A phenylalanine sits in the middle of this binding site, on a strand of the phage ABA sandwich domain-containing protein, with charged side chains around it. Facing it is a minibinder of 92 residues, which we follow through a series of substitutions chosen by a script. Every structure and every effect on binding described here comes from computation rather than experiment.

The target sequence: MNDQQLLELAAKAASMDPPFDKNGVFSAWVGTVEHGHWWDPLNDDGDALRLAVQLDLLIYSYSAEQKCVAKWFAEGFVVEYWHWNQSQGQGAAMRRAIVRAAAEIGKATP

The starting binder: MSLEEVAEAARRAAASENLTVDELETAIRALLDADPGIELEEFDVEGGSITLTRTDDGGTSIMGSSRDPEVLRNALLDVVDFVLDAYRRSQQ

The phenylalanine is target F77. Strand 3 of the binder runs alongside the strand that carries it, with backbone hydrogen bonds joining binder T60, I62 and G64 to target Y81, V79 and F77, respectively. Between these, binder S61 hydrogen bonds to target E80 and R100, and binder M63 rests against target V78 and E104. Binder V21 and L72 lie against F77 itself, while D22 and E25, on the binder's helix 2, form salt bridges with target K67.

Each mutant is built from the best design so far, called the baseline, and is compared with it. All substitutions are in the binder.

If S61K and M63R are made together, the binder is predicted to bind the target less well. Both positions lie on strand 3, where the serine bonds to target E80 and R100 and the methionine covers target V78 and E104. The mutant cannot be placed reliably on the target, so there are no new contacts to read. Long, positive side chains might seem suited to those glutamates, but they may also crowd the site or repel R100. Neither substitution can be blamed individually, and the starting design remains the baseline.

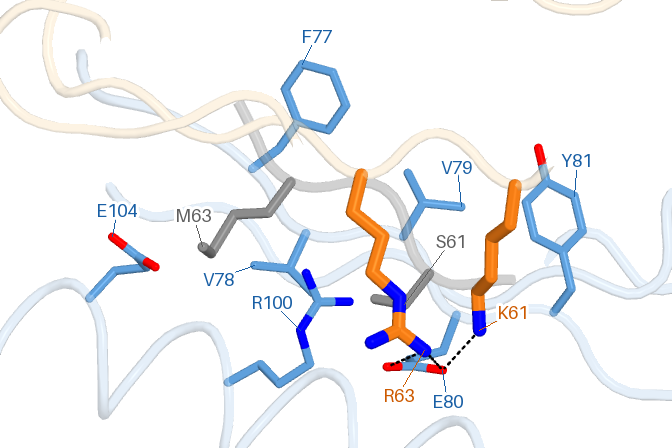
Binder substitutions S61K and M63R near target V78, E80, R100 and E104, with old side chains in gray, new ones in orange and target residues in blue. Dashes in these pictures mark polar contacts in a single prediction; the description keeps to bonds found in a majority of the models.

T26R with R67E on the binder: predicted binding goes up against the baseline. On helix 2, T26 has no lasting contact with the target, whereas R26 forms a salt bridge with target E65, although it also comes near the positive target K67. In the loop after strand 3, binder R67 lies against target K71, E75 and F77, putting its positive charge close to that lysine. E67 turns the pairing with K71 into a salt bridge and makes a backbone hydrogen bond with E75. Better charge matching is the likely explanation, though the comparison cannot divide the credit. Both substitutions enter the baseline.

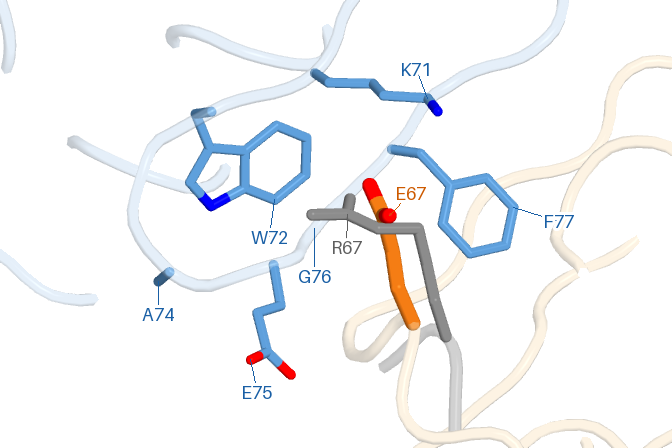
Binder substitution R67E beside target K71, E75, G76 and F77.

Within the binder, the S66Q change sharply decreases its predicted affinity for the target. S66 sits in that same loop and hydrogen bonds to target E75, backbone to backbone. Glutamine has the same backbone atoms, so the old contact does not explain the loss, and the mutant yields no trustworthy bound structure. Perhaps the loop needs a small residue here to hold its shape. The serine stays.

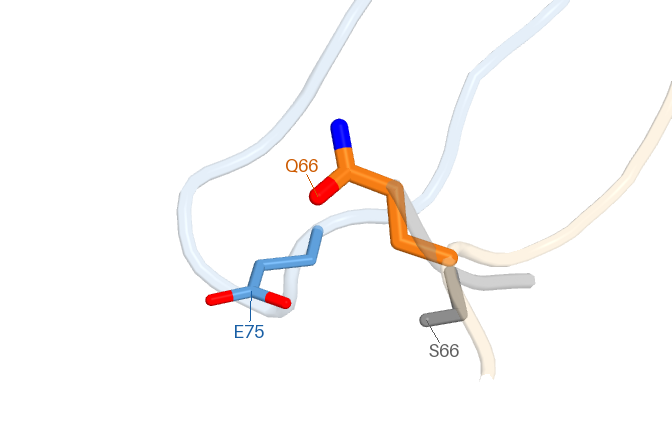
Binder substitution S66Q next to target E75.

If R29L is made, the binder is expected to bind far more weakly. From helix 2, R29 donates a hydrogen bond to the backbone of target E65 and leans on the ring of target Y81. Arginine can do both because it carries a polar tip on a long hydrocarbon stem. Leucine offers only hydrocarbon, and the missing reach and hydrogen bond may be why this mutant finds no convincing position on the target. The baseline keeps R29.

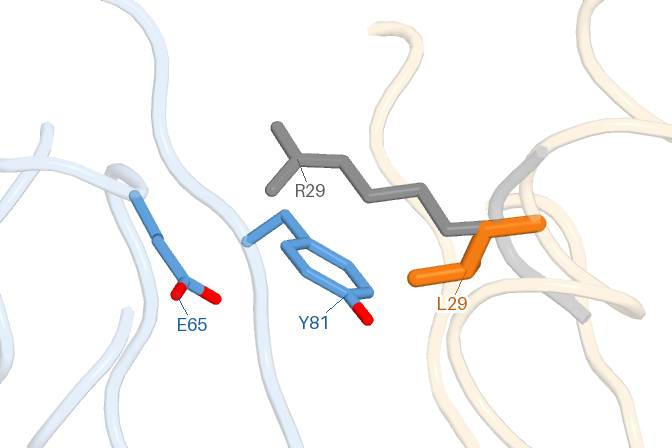
Binder substitution R29L, with the mutant laid onto the earlier design's pose, near target E65 and Y81.

M63G on the binder: computed binding falls relative to the baseline. The methionine extends from strand 3 over target V78 and E104, while glycine, having no side chain, only grazes target F77 and V78. Binder S61 now settles against target R100, but this apparently does not make up the difference. Lost packing is the simplest reading, and the flexibility of glycine may also loosen the strand. The substitution is dropped.

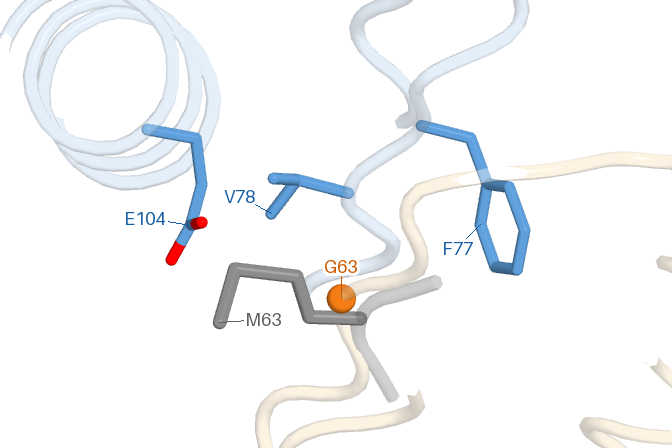
Binder substitution M63G facing target F77, V78 and E104.

Within the binder, the E25K change greatly lowers its modelled affinity. E25, on helix 2, forms a salt bridge with target K67, touches target V79 and hydrogen bonds to target Y81, though it also lies near the negative target E65. The lysine mutant has no dependable bound arrangement. A plausible cause is the new positive charge, which would sit near both target K67 and the binder's own R26. Note that a charge reversal removes an attraction and can add a repulsion at once, so it does not tell us what the original salt bridge is worth. The baseline is unchanged.

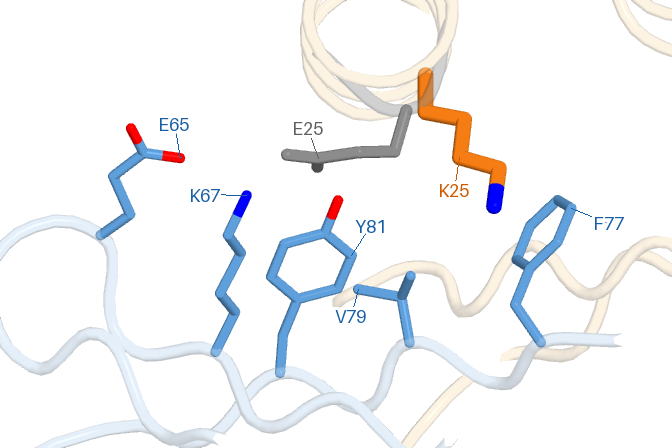
Binder substitution E25K, superimposed on the earlier design's pose, among target E65, K67, V79 and Y81.

If E67T is made, the binder is predicted to hold the target less tightly. In the baseline, this loop glutamate lies against target K71 and E75 and pairs its charge with the lysine. Threonine stays in contact with E75 and hydrogen bonds to it, but no longer engages K71. Because only one residue changes, this is more direct evidence that a negative charge suits position 67, and that a short, neutral side chain does not replace it. E67 is retained.

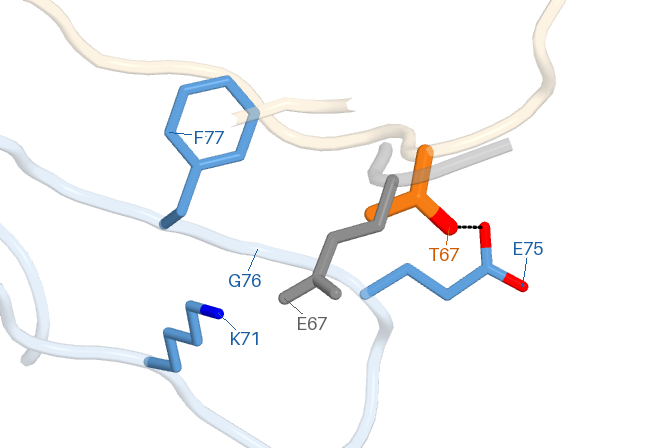
Binder substitution E67T with target K71, E75, G76 and F77.

T60Y with G64F on the binder: predicted binding drops far below the baseline. Both residues belong to strand 3, where T60 rests on target Y81 and G64 shares a backbone hydrogen bond with target F77. With the aromatic rings added, the complex is too uncertain to interpret. Paired strands must approach closely, and large side chains could hold them apart, but either substitution or both might be responsible. Neither is kept.

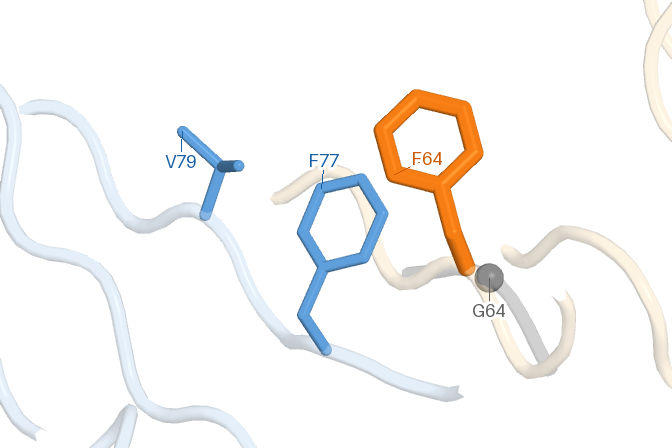
Binder substitution G64F beside target F77 and V79.

Within the binder, the D22L change causes a large fall in expected affinity. The aspartate on helix 2 forms a salt bridge with target K67, and the leucine mutant has no well-defined placement. Leucine cannot balance the charge of a lysine, and it may instead shield that charge from water, which is costly. The result suggests that this part of the helix needs a polar, preferably acidic, partner for K67. D22 remains.

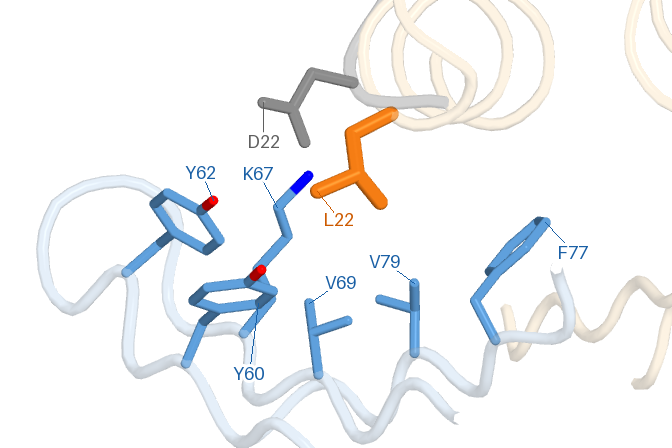
Binder substitution D22L near target Y60, Y62, K67 and V69.

If I62F is made, the binder is computed to bind much worse. I62 sits in the middle of strand 3, where its backbone pairs with target V79 and it also contacts target Y81. No reliable complex emerges with phenylalanine. Both side chains are hydrophobic, so shape is the likelier issue: isoleucine is compact and well suited to a strand, whereas a broad, rigid ring may not fit between the two proteins. The baseline keeps its isoleucine.

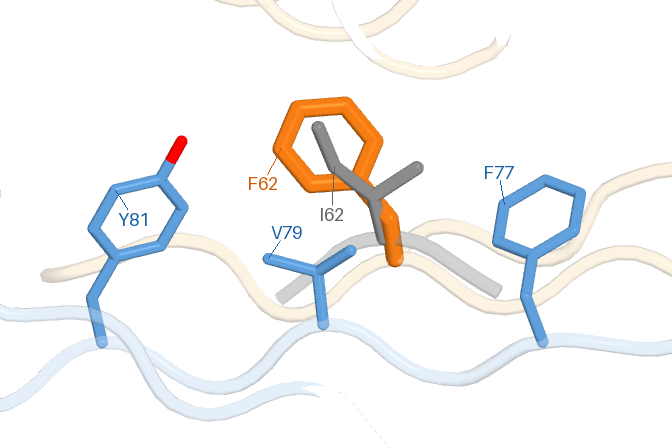
Binder substitution I62F opposite target F77, V79 and Y81.

M63I on the binder: modelled binding rises above the baseline. Isoleucine preserves the methionine's contacts with target V78 and E104 and also reaches target R100. Nearby, binder S61 gains a hydrogen bond and close contact with that same arginine. Charged residues such as R100 and E104 have hydrocarbon stems that a nonpolar side chain can cover. Isoleucine also branches at its beta carbon, which favors strand geometry, so it may both fill this patch and steady strand 3. M63I is carried forward.

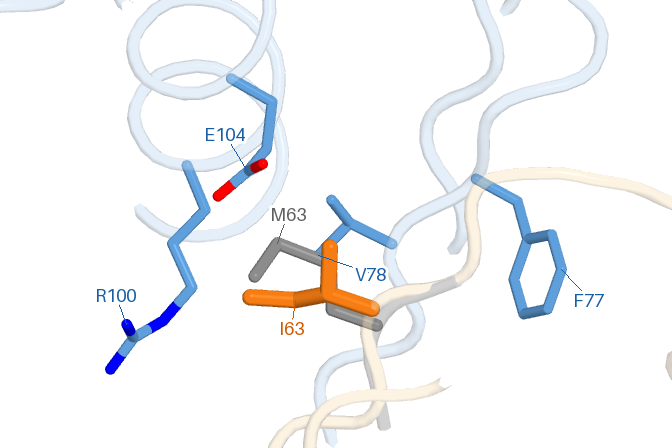
Binder substitution M63I with target V78, R100 and E104.

Within the binder, the E25A change steeply reduces its predicted affinity. The glutamate's salt bridge to target K67 and its hydrogen bonding to target Y81 disappear, leaving an alanine that only brushes Y81. Contacts shift elsewhere too. Binder E67 loses its salt bridge with target K71, binder I62 exchanges target Y81 for F77, and binder D57 and G58 gain backbone hydrogen bonds to target Q86 and H83. The binder seems to sit differently in this mutant, so the loss may reflect that wider shift as much as the missing carboxylate. This mutant is set aside.

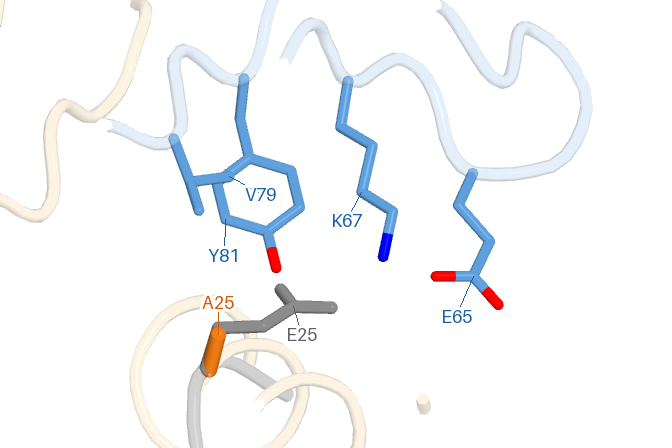
Binder substitution E25A near target E65, K67, V79 and Y81.

T60I with G64S on the binder: computed binding is far down on the baseline. Both strand 3 positions keep their backbone hydrogen bonds, I60 lies against target Y81 as the threonine does, and S64 adds contact with target F77. Farther off, binder E25 loses a backbone hydrogen bond to Y81, while binder D57 and E67 gain contacts with target Q86 and F77, respectively. These modest changes do not explain so large a loss, a reminder that an interface can look intact and still fare badly. Both substitutions are discarded.

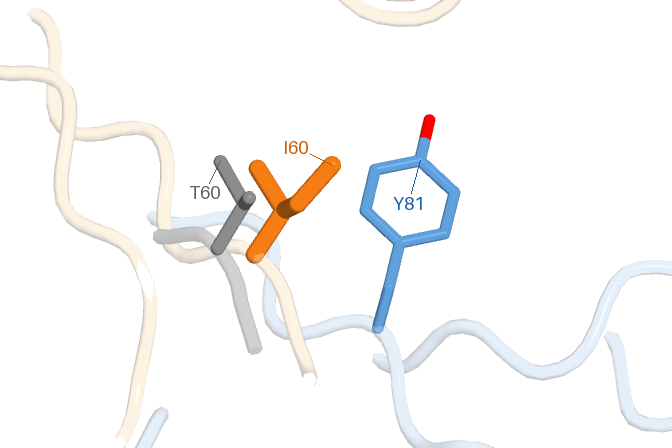
Binder substitution T60I beside target Y81.

If E25A and D35A are made together, the binder is predicted to bind better. Position 25 again gives up its salt bridge with target K67 and sheds a negative charge near target E65, but here the alanine nestles against target V79 and Y81 and keeps a backbone hydrogen bond to Y81. Along helix 2, binder V21 gains contact with target K71 and binder D22 hydrogen bonds to target Y60, while on strand 3 binder I62 loses its contact with Y81. Position 35, in a binder loop, has no persistent contact with the target as either aspartate or alanine.

E25A alone fares far worse from the same baseline, so adding D35A makes the difference, yet the contacts do not show how. It might alter the way helix 2 is seated, but D35A is never tested alone. The two enter the baseline as a pair.

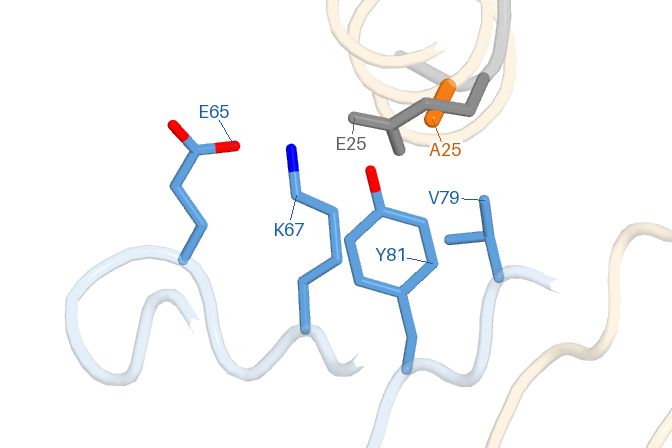
Binder substitution E25A in the double mutant, with target E65, K67, V79 and Y81.

L24F, within the binder, increases its expected affinity for the target. This helix 2 position only skims target F77, whether it holds leucine or phenylalanine, so direct contacts do not account for the gain. The larger ring may improve packing inside the binder and support the residues that do meet the target, though that is conjecture. F24 joins the baseline.

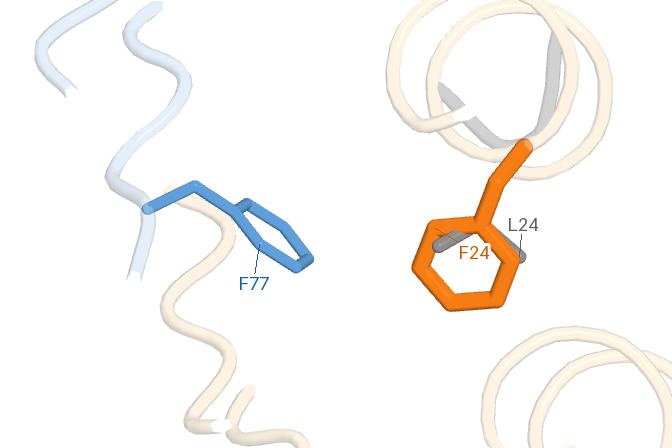
Binder substitution L24F near target F77.

If R29V and D57Y are made together, the binder is modelled as binding more weakly. Valine keeps position 29 against target Y81 but cannot make the arginine's hydrogen bonds to target Q66 and the backbone of target E65. In the loop before strand 3, D57 hydrogen bonds to target Q86, whereas tyrosine lies against target W82 and R96 instead. Binder I62 also loses its packing against target V79. Trading polar contacts for nonpolar ones seems unhelpful here, which agrees with R29L, although the share of each substitution is unknown. Neither is adopted.

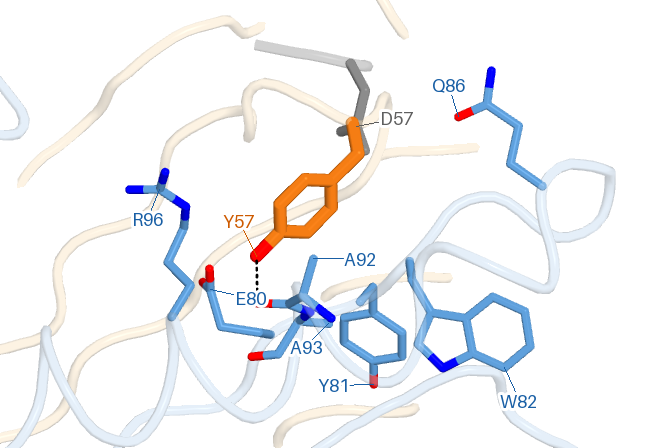
Binder substitution D57Y among target W82, Q86 and R96.

E70A on the binder: predicted binding stays about level with the baseline. Position 70 lies on helix 3, and neither glutamate nor alanine makes a sustained contact with the target. Its charge appears to matter little to the interface. With no clear gain, the baseline keeps E70.

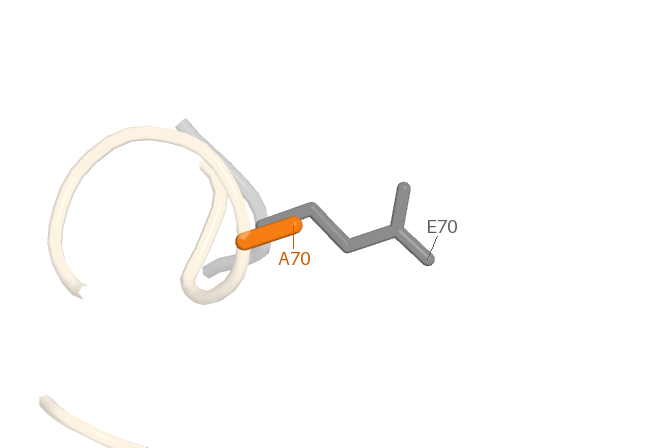
Binder substitution E70A, with no target residue close enough to be drawn.

Within the binder, the I62Y change strongly decreases its computed affinity. In this baseline, I62 both pairs with the backbone of target V79 and presses against that residue. The tyrosine mutant cannot be positioned with any confidence. Tyrosine brings a hydroxyl that would be costly to bury, but phenylalanine lacks that group and also fares very poorly, so the bulk of the ring is the more likely common cause. I62 stays.

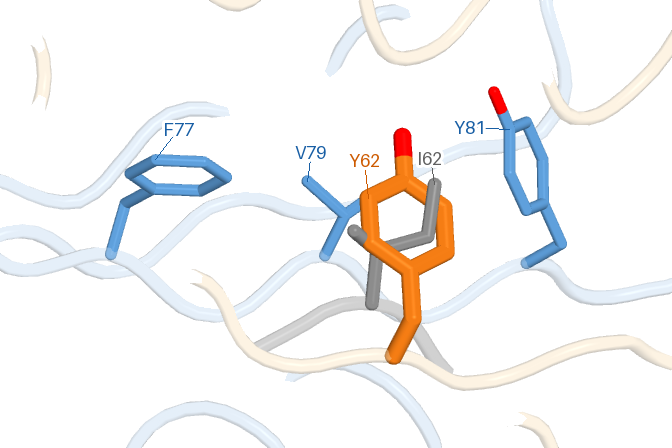
Binder substitution I62Y facing target F77, V79 and Y81.

The best design overall carries L24F, E25A, T26R, D35A, M63I and R67E. It is predicted to bind far better than the starting binder, and its interface is modelled with confidence.

Its sequence: MSLEEVAEAARRAAASENLTVDEFARAIRALLDAAPGIELEEFDVEGGSITLTRTDDGGTSIIGSSEDPEVLRNALLDVVDFVLDAYRRSQQ

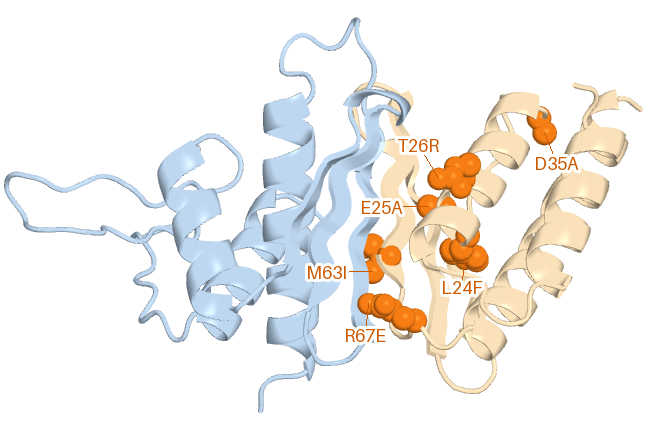
The whole final complex, with the target in pale blue, the binder in pale orange and the side chains that differ from the start as orange spheres.

Against this target, the predictions favor a binder strand whose positions 60, 62 and 64 pair with the backbone of target Y81, V79 and F77. Compact side chains suit that strand: isoleucine at 62 against V79, isoleucine at 63 over target V78 and E104, and serine at 61 bonding to target E80. Threonine at 60 and glycine at 64 are the safest choices, though they are only ever changed together. Around target F77, the best design places the nonpolar binder residues V21, I50 and L72, with phenylalanine preferred to leucine nearby at 24.

Beyond the strand, the predictions favor matched charges and hydrogen bonds. That means an acid at binder 22 for target K67, another at binder 67 for target K71, and arginine at binder 29 for target E65, Q66 and Y81. Binder R26 and D57, which meet target E65 and Q86, fit the same pattern, although neither is tested alone. Alanine at binder 25 is favored only in company with D35A. The changes to avoid in the binder are aromatic rings at 62, enlarging 60 and 64 together, glycine at 63, positive charges at both 61 and 63, lysine at 25, glutamine at 66, and nonpolar replacements for D22 or R29.